Mutational analysis of a nanobody designed against a baseplate assembly protein

The target was a baseplate assembly protein from Pseudomonadota: MTGLNPDTGRAIDPRSDEYVILSATDVLTTPIGSRVMLRAYGSHLSDLVDQPNTPITRQRLYGATALALLLWHRASRLKSVRLVGEGSSAELQLDLVRTDLPRPRALSMSLPLRAVATRH

The starting nanobody, numbered sequentially along its chain, was: QVQLVESGGGLVQPGGSLRLSCAASGFTLSIIIFAWFRQAPGKEREGVSWLSTSDGSTTYVDSVKDRFTISRHNANNTVYLQMNMLKPEDTAIYYCAAAQITRRGGTIYVNDYWGQGTQVTVSS

Predicted structure:
């Protein structure tokens, strides 16, 4: 048991789905350059969420999500991503496969785009 | 059958240079990202440099910035990593990786592919 849930302060099992979701969220919501000792860590999502919702911007969101998880989230692989909702309710829906287990296991999560903007 | 094949590794003295190549074959759909990773003995694999194919942008981790250059030959899906001013700390197995997308309805599916790696050793 090595991590704490930032909302509750409770210890989180590092093998749990909750831990994997929290670590993936941290990768995606951390702006690149914001970590003093690891400036390449994070994603470009914060730069993209203020832009108009166009096919080009959506493609960039998907690419930025795939890149950040490929680089920094070793516990999973991204299988699919889709943007759902509009305006303040927009969110990325992600299907992951956990690769840190003896058998690969599916795991779904959602990331509201407003959560990326507030970490800006 | 998607394959990534790395080449160009070897033994080199500190301060020397190597050029790694990654030949990508068997792709029928667009690759969106090429990346180089490395894994030193006893350490976790880490990203080194990556290239977005949508706009050609390149990124480097701080430890290799200004020494390494990623580039792509557009005609044949070959990606290069030019490594200059090599240090003993750069000793590792270097892996090429690529992410490919497919669109099915409104959902984007992502597949990642990895090469088997090429050894780079920097020692005097």
């Amino acid at each position: 048991m090595t991590g704490l849930n930032p909302d509750t302060g409770r210890a989180i099992d590092p093998r749990s789905d909750e831990y994997v979701i929290l670590s993936a969220t941290d990768v995606l919501t951390t702006p690149i350059g914001s970590r003093v000792m690891l400036r390449a860590y994070g994603s470009h999502l914060s730069d993209l969420v203020d832009q108009p919702n166009t096919p080009i911007t959506r493609q960039r969101l998907y690419g930025a999500t795939a890149l950040a998880l490929l680089l920094w989230h070793r516990a999973s692989r991204l299988k699919s991503v889709r943007l759902v909702g509009e305006g303040s309710s927009a969110e990325l829906q992600l299907d992951l496969v956990r690769t840190d287990l003896p058998r690969p296991r599916a795991l779904s999560m959602s990331l509201p785009l407003r959560a990326v903007a507030t970490r800006h | 059958q998607v394959q990534l094949v790395e080449s160009g590794g070897g033994l080199v003295q500190p301060g020397g240079s190597l050029r790694l190549s990654c030949a990508a074959s068997g792709f029928t759909l667009s690759i969106i990202i090429f990346a180089w990773f490395r894994q030193a003995p006893g350490k976790e694999r880490e990203g080194v440099s990556w290239l977005s194919t949508s706009d050609g942008s390149t990124t480097y981790v701080d430890s290799v910035k200004d020494r390494f250059t990623i580039s792509r030959h557009n005609a044949n899906n070959t990606v290069y990593l030019q490594m200059n001013m090599l240090k003993p700390e750069d000793t590792a197995i270097y892996y090429c990786a690529a992410a490919q997308i497919t669109r099915r309805g409104g959902t984007i599916y992502v597949n990642d592919y990895w090469g088997q790696g090429t050894q780079v050793t920097v020692s005097s």

All structures and changes in binding were predicted by a computational model rather than measured.

The first mutant changed nanobody tryptophan 50 to isoleucine in CDR2 and tyrosine 109 to phenylalanine in CDR3. Trp50 had rested against target Ala40, Leu67 and Leu71, and Tyr109 against target Ser80. The pair was predicted to weaken binding greatly relative to the starting design. No reliable binding geometry emerged, though isoleucine may have been too small to cover the same nonpolar patch.

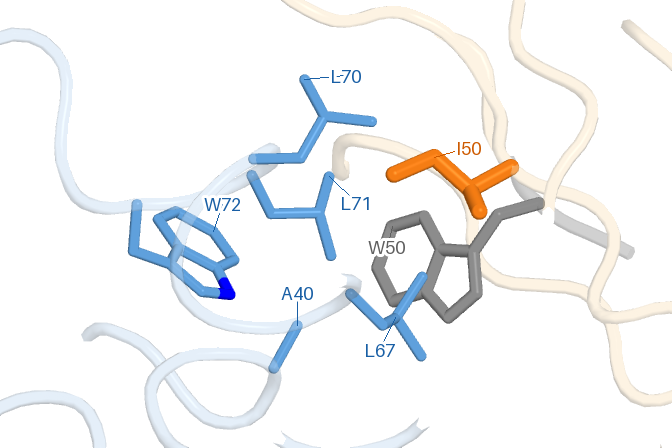
Tryptophan 50 to isoleucine near target Ala40, Leu67 and Leu71, with the old side chain gray, the new one orange and target residues blue. These views use one predicted model apiece and draw its polar contacts as dashes; some don't hold up in repeat predictions, and the text doesn't count them.

Next, isoleucine 33 to asparagine in CDR1 was paired with valine 110 to methionine in CDR3. Ile33 had touched target Leu67, while Val110 had contacted target Ala66 and Leu78 and shared a backbone hydrogen bond with Lys79. The modelled interface deteriorated, and the nanobody's placement became uncertain. A polar amide beside a leucine, or a longer chain at 110, could have been responsible.

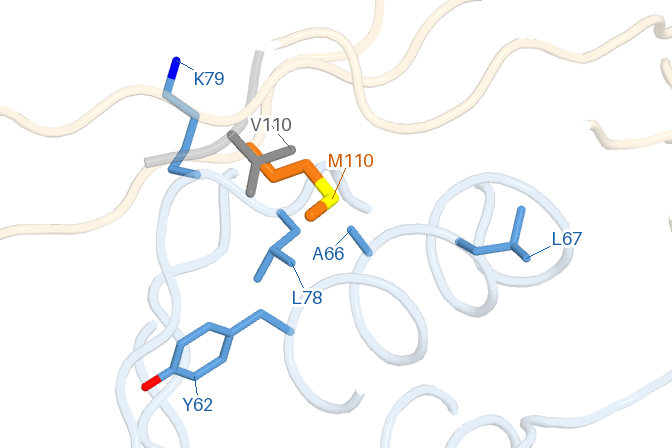
Valine 110 to methionine, overlaid on the earlier pose, near target Ala66, Leu78 and Lys79.

Isoleucine 33 to leucine was combined with threonine 107 to alanine in CDR3. Ile33 had leaned on target Leu67, whereas Thr107 had only grazed target Ser80, Val81 and Arg82. Binding was predicted to weaken. Without a dependable structure, the cause remained unclear.

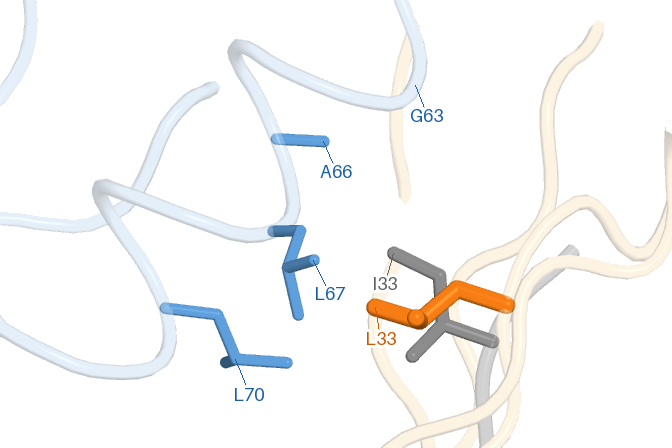
Isoleucine 33 to leucine beside target Ala66 and Leu67.

Isoleucine 108 to leucine and tyrosine 109 to arginine altered neighboring CDR3 residues. Ile108 had contacted target Tyr62 and Val81, hydrogen bonding backbone to backbone with the latter, and Tyr109 had covered target Ser80. The mutations were predicted to destabilize the complex severely. The new contacts were unresolved, but either change may have disturbed the pairing of CDR3 with the target strand.

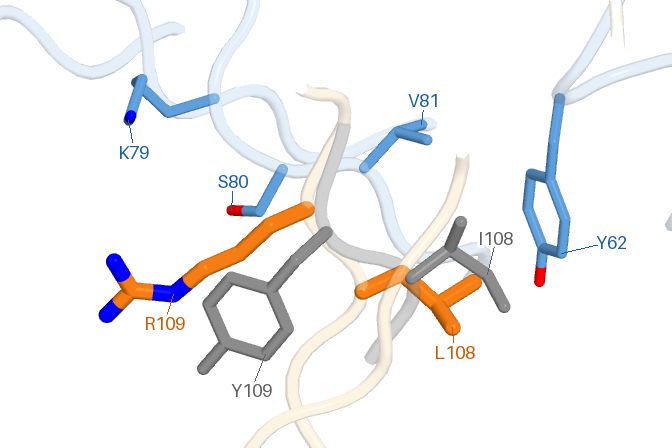
Isoleucine 108 to leucine and tyrosine 109 to arginine, overlaid on the earlier pose, near target Tyr62, Ser80 and Val81.

Threonine 107 to alanine then appeared with valine 110 to tyrosine. Thr107 had skimmed the target strand, and Val110 had sat against target Ala66 and Leu78. The modelled interface deteriorated sharply, leaving no trustworthy arrangement of the chains. Tyrosine was possibly too bulky for the space between target helix and strand.

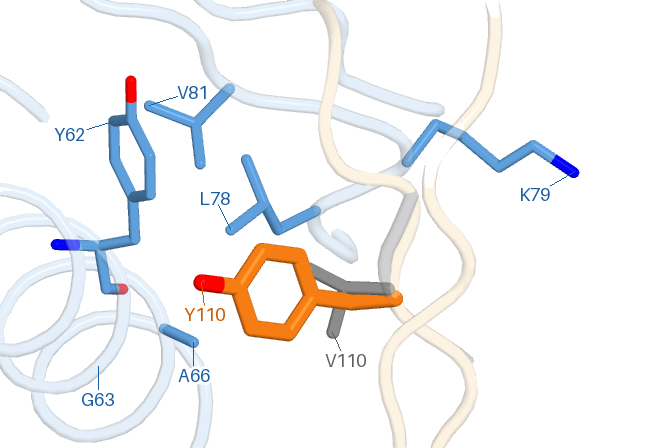
Valine 110 to tyrosine among target Tyr62, Ala66 and Leu78.

Aspartate 55 to leucine in CDR2 accompanied glycine 106 to proline in CDR3. Asp55 had lacked any consistent contact, and Gly106 had just reached target Arg82. This mutant was predicted to strengthen binding greatly and replaced the starting design as the current lead. Leu55 settled against target His44, Arg60 and Ala64, and Pro106 against target Arg82. Added nonpolar burial and a stiffer loop were both plausible contributors.

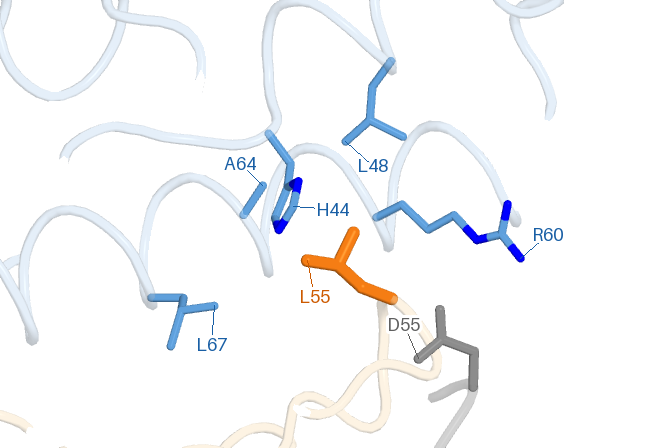
Aspartate 55 to leucine, with the earlier nanobody overlaid on the new pose, near target His44, Arg60 and Ala64.

On that background, isoleucine 33 to leucine was tested with proline 106 to leucine. Ile33 had contacted target Ala66 and Leu67, and Pro106 target Arg82. Binding was predicted to weaken markedly. Leu33 kept only the Leu67 contact and Leu106 scarcely met Arg82, suggesting a looser fit at both sites.

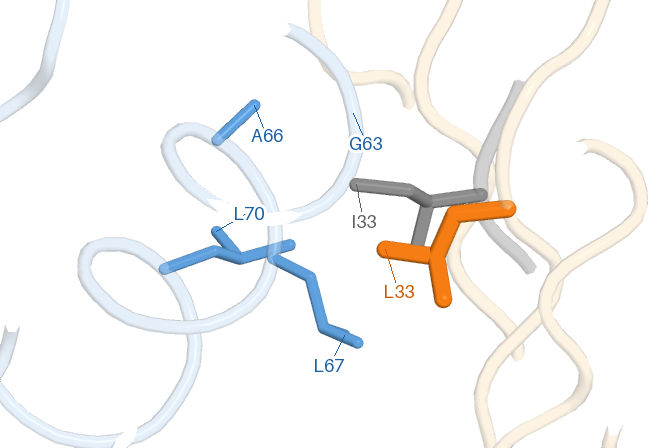
Isoleucine 33 to leucine near target Gly63, Ala66, Leu67 and Leu70.

Another mutant carried isoleucine 32 to leucine in CDR1 and leucine 55 to tryptophan. Ile32 had brushed target Gly63, and Leu55 had engaged target His44, Arg60 and Ala64. The pair was predicted to destabilize the complex. Leu32 pressed closer to Gly63, but Trp55 exchanged target Ala64 for Leu48, and nanobody Val110 lost target Ala66. The large indole may have shifted the nanobody.

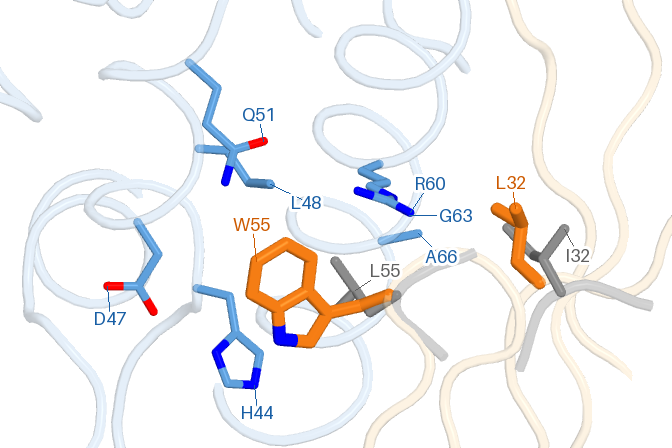
Leucine 55 to tryptophan and isoleucine 32 to leucine near target His44, Leu48, Arg60 and Gly63.

Aspartate 112 to isoleucine, in CDR3, was examined alone. Asp112, originally salt bridged to target Arg77, had only marginal contact with it and target Leu70 in the current lead. The modelled interface improved, and the mutation was carried forward. Ile112 lay against Leu70, so hydrophobic contact with the helix apparently outweighed a loosely engaged charge.

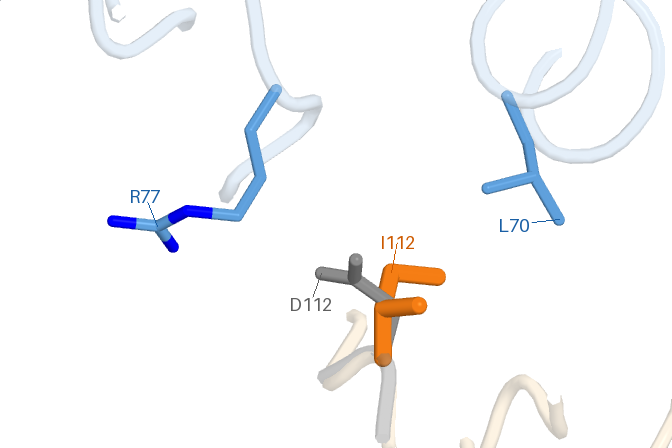
Aspartate 112 to isoleucine beside target Leu70 and Arg77.

Serine 54 to glycine in CDR2 came with threonine 107 to isoleucine. Ser54 had hydrogen bonded through its backbone to target Arg60, and Thr107 had lightly touched target Ser80, Val81 and Arg82. Binding was predicted to weaken substantially. Both new residues kept those contacts, which therefore offered no explanation, although glycine might have made CDR2 too flexible.

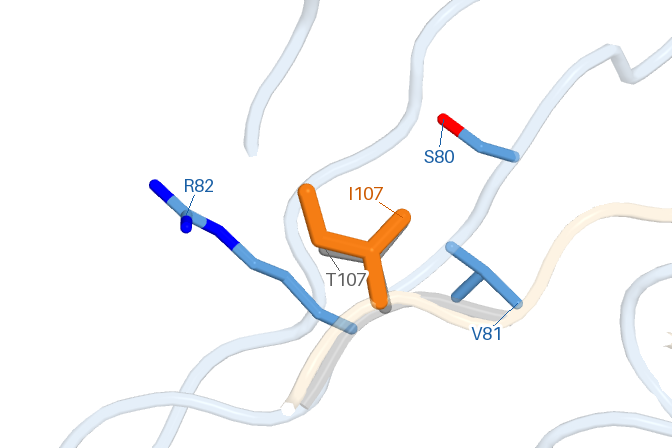
Threonine 107 to isoleucine beside target Ser80, Val81 and Arg82.

Isoleucine 33 to valine and isoleucine 112 to tyrosine followed. Ile33 had spanned target Ala66 and Leu67, and Ile112 had touched target Leu70. The modelled interface deteriorated greatly. Tyr112 reached target Leu70, Arg77 and Leu78 and hydrogen bonded to the Ala66 backbone, but nanobody Val33 and Leu55 lost target Ala66 and Ala64, respectively. The local gains seemingly failed to offset poorer packing elsewhere.

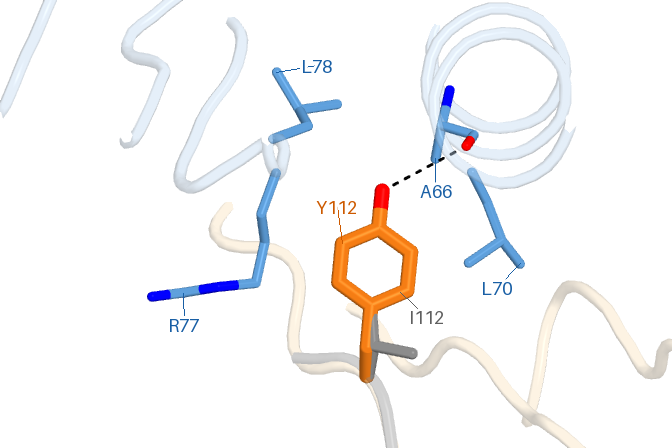
Isoleucine 112 to tyrosine among target Ala66, Leu70, Arg77 and Leu78.

Valine 110 to alanine changed a residue that had contacted target Ala66 and Leu78 and paired with the Lys79 backbone. This single mutation was predicted to destabilize the complex strongly, and the nanobody could no longer be placed reliably. Since alanine can form the same backbone bonds, valine's two extra carbons probably supplied important packing.

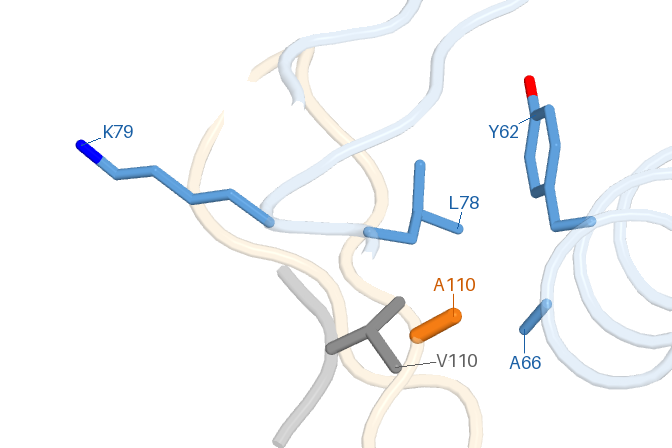
Valine 110 to alanine near target Ala66, Leu78 and Lys79.

Serine 54 to arginine and isoleucine 112 to histidine replaced residues that had contacted target Arg60 and Leu70, respectively. Binding was predicted to weaken sharply. Arg54 lost the hydrogen bond and merely grazed target Gln59, while His112 moved to target Arg77 and Leu78. Nanobody Leu55 also lost target His44 and Ala64, and nanobody Trp114 lost target Leu70, suggesting a widespread disturbance.

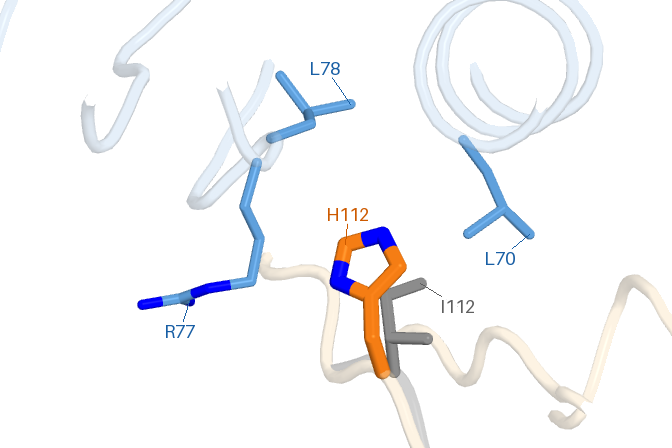
Isoleucine 112 to histidine near target Leu70, Arg77 and Leu78.

Alanine 35 to valine in CDR1 was joined by isoleucine 101 to phenylalanine in CDR3. Ala35 had made no persistent contact, and Ile101 had hardly reached target Gln59. The pair was predicted to stabilize the complex, and this mutant became the current lead. Val35 met target Leu70 and Leu71, while Phe101 covered target Tyr62, Gly63 and Ala66. Both larger side chains probably filled gaps along the helix, where glycine and alanine left room for a ring.

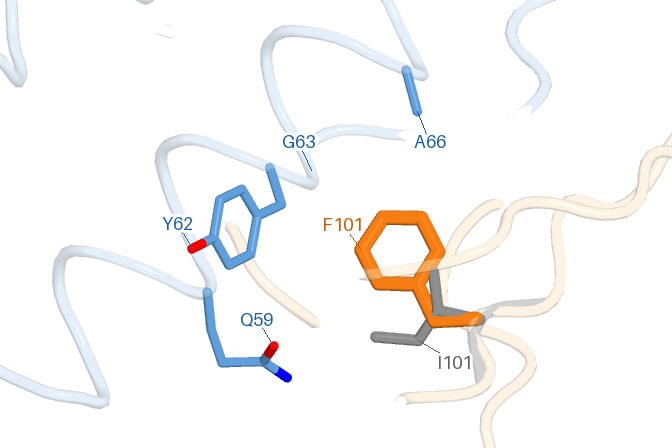
Isoleucine 101 to phenylalanine near target Gln59, Tyr62, Gly63 and Ala66.

Threonine 107 to tryptophan altered a residue in glancing contact with target Ser80, Val81 and Arg82. Predicted binding was essentially unchanged, and the current lead stood. Trp107 lay across all three residues plus target Gln93 and Asp95, and nanobody Tyr109 gained target Lys79. Covering this mostly polar surface may have cost as much in lost hydration as it returned.

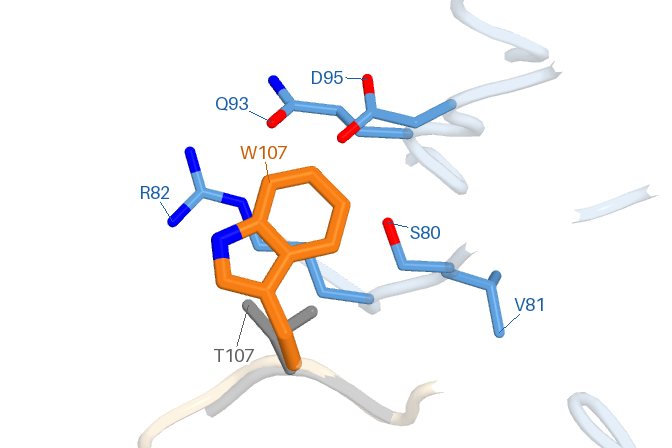
Threonine 107 to tryptophan near target Ser80, Arg82, Gln93 and Asp95.

Leucine 55 to methionine was paired with valine 110 to leucine. Leu55 had touched target His44, Arg60 and Ala64, and Val110 target Leu78 and the Lys79 backbone. The modelled interface deteriorated. Met55 traded target Ala64 for Leu48, while Leu110 kept valine's contacts and added target Ala66. Methionine's flexibility or crowding at 110 could have accounted for the loss.

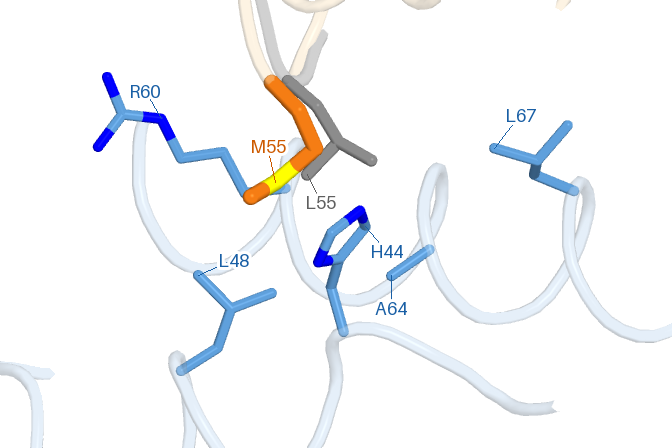
Leucine 55 to methionine among target His44, Leu48, Arg60 and Ala64.

Leucine 55 to phenylalanine, alone, changed the same contact with target His44, Arg60 and Ala64. The predicted stability of the complex stayed about level, and leucine was retained. Phe55 preserved all three contacts and added target Leu48, while nanobody Ser54 gained packing against target Arg60. The site evidently tolerated this ring without benefiting from it.

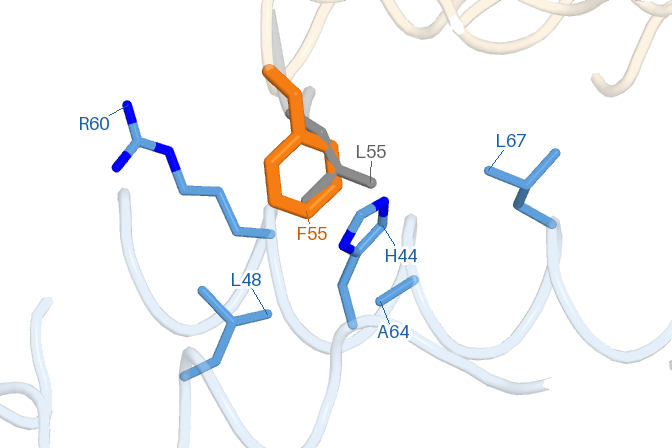
Leucine 55 to phenylalanine among target His44, Leu48, Arg60 and Ala64.

Phenylalanine 101 to isoleucine and isoleucine 112 to aspartate restored two starting residues. Phe101 had covered target Tyr62, Gly63 and Ala66, and Ile112 target Leu70 and Arg77. Binding was predicted to weaken. Ile101 made no lasting contact, Asp112 formed a salt bridge with Arg77, and nanobody Glu44 gained packing against target Arg74. The charged pair apparently could not replace the lost nonpolar contacts.

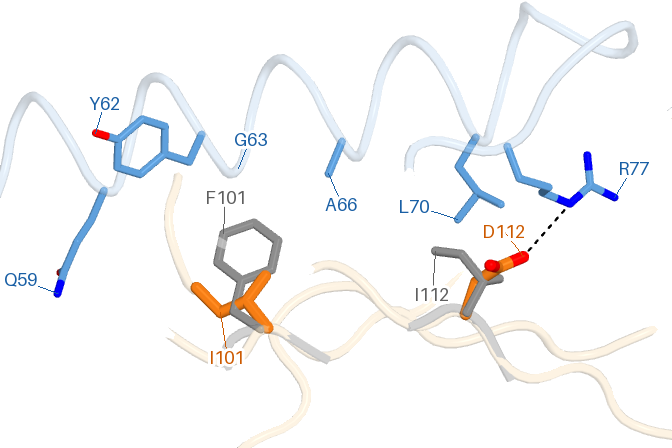
Phenylalanine 101 to isoleucine and isoleucine 112 to aspartate near target Tyr62, Ala66, Leu70 and Arg77.

The best design overall, predicted to bind far more strongly than the start, carried alanine 35 to valine, aspartate 55 to leucine, isoleucine 101 to phenylalanine, glycine 106 to proline and aspartate 112 to isoleucine: QVQLVESGGGLVQPGGSLRLSCAASGFTLSIIIFVWFRQAPGKEREGVSWLSTSLGSTTYVDSVKDRFTISRHNANNTVYLQMNMLKPEDTAIYYCAAAQFTRRGPTIYVNIYWGQGTQVTVSS

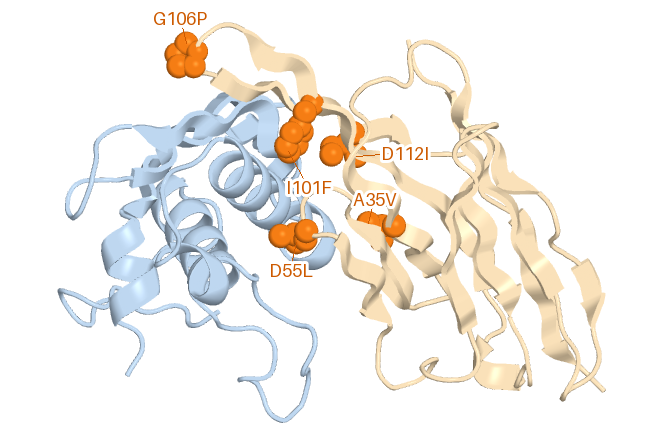
The final complex, with the target pale blue, the nanobody pale orange and side chains differing from the start as orange spheres.

The predictions favored close nonpolar coverage of the target's helical face from Tyr62 to Leu71, supplied by nanobody Ile33, Val35, Phe37, Trp50, Phe101 and Ile112. At nanobody position 55 they favored leucine or phenylalanine, both of which reached target Ala64. Nanobody Ile108 and Val110 paired with the target strand through their backbones, with Tyr109 and Pro106 packing alongside. Framework Glu44 and Asp62 provided negative charges for target Arg74 and Arg39.

The predictions most clearly disfavored shrinking nanobody Val110, and preferred isoleucine to aspartate at 112. Mutants with larger residues at 110, tyrosine or histidine at 112, tryptophan or methionine at 55, or replacements at 33, 50, 54, 106, 108 or 109 also fared worse, although each carried a second mutation. Extra contact alone, as with tryptophan at 107, brought no predicted gain.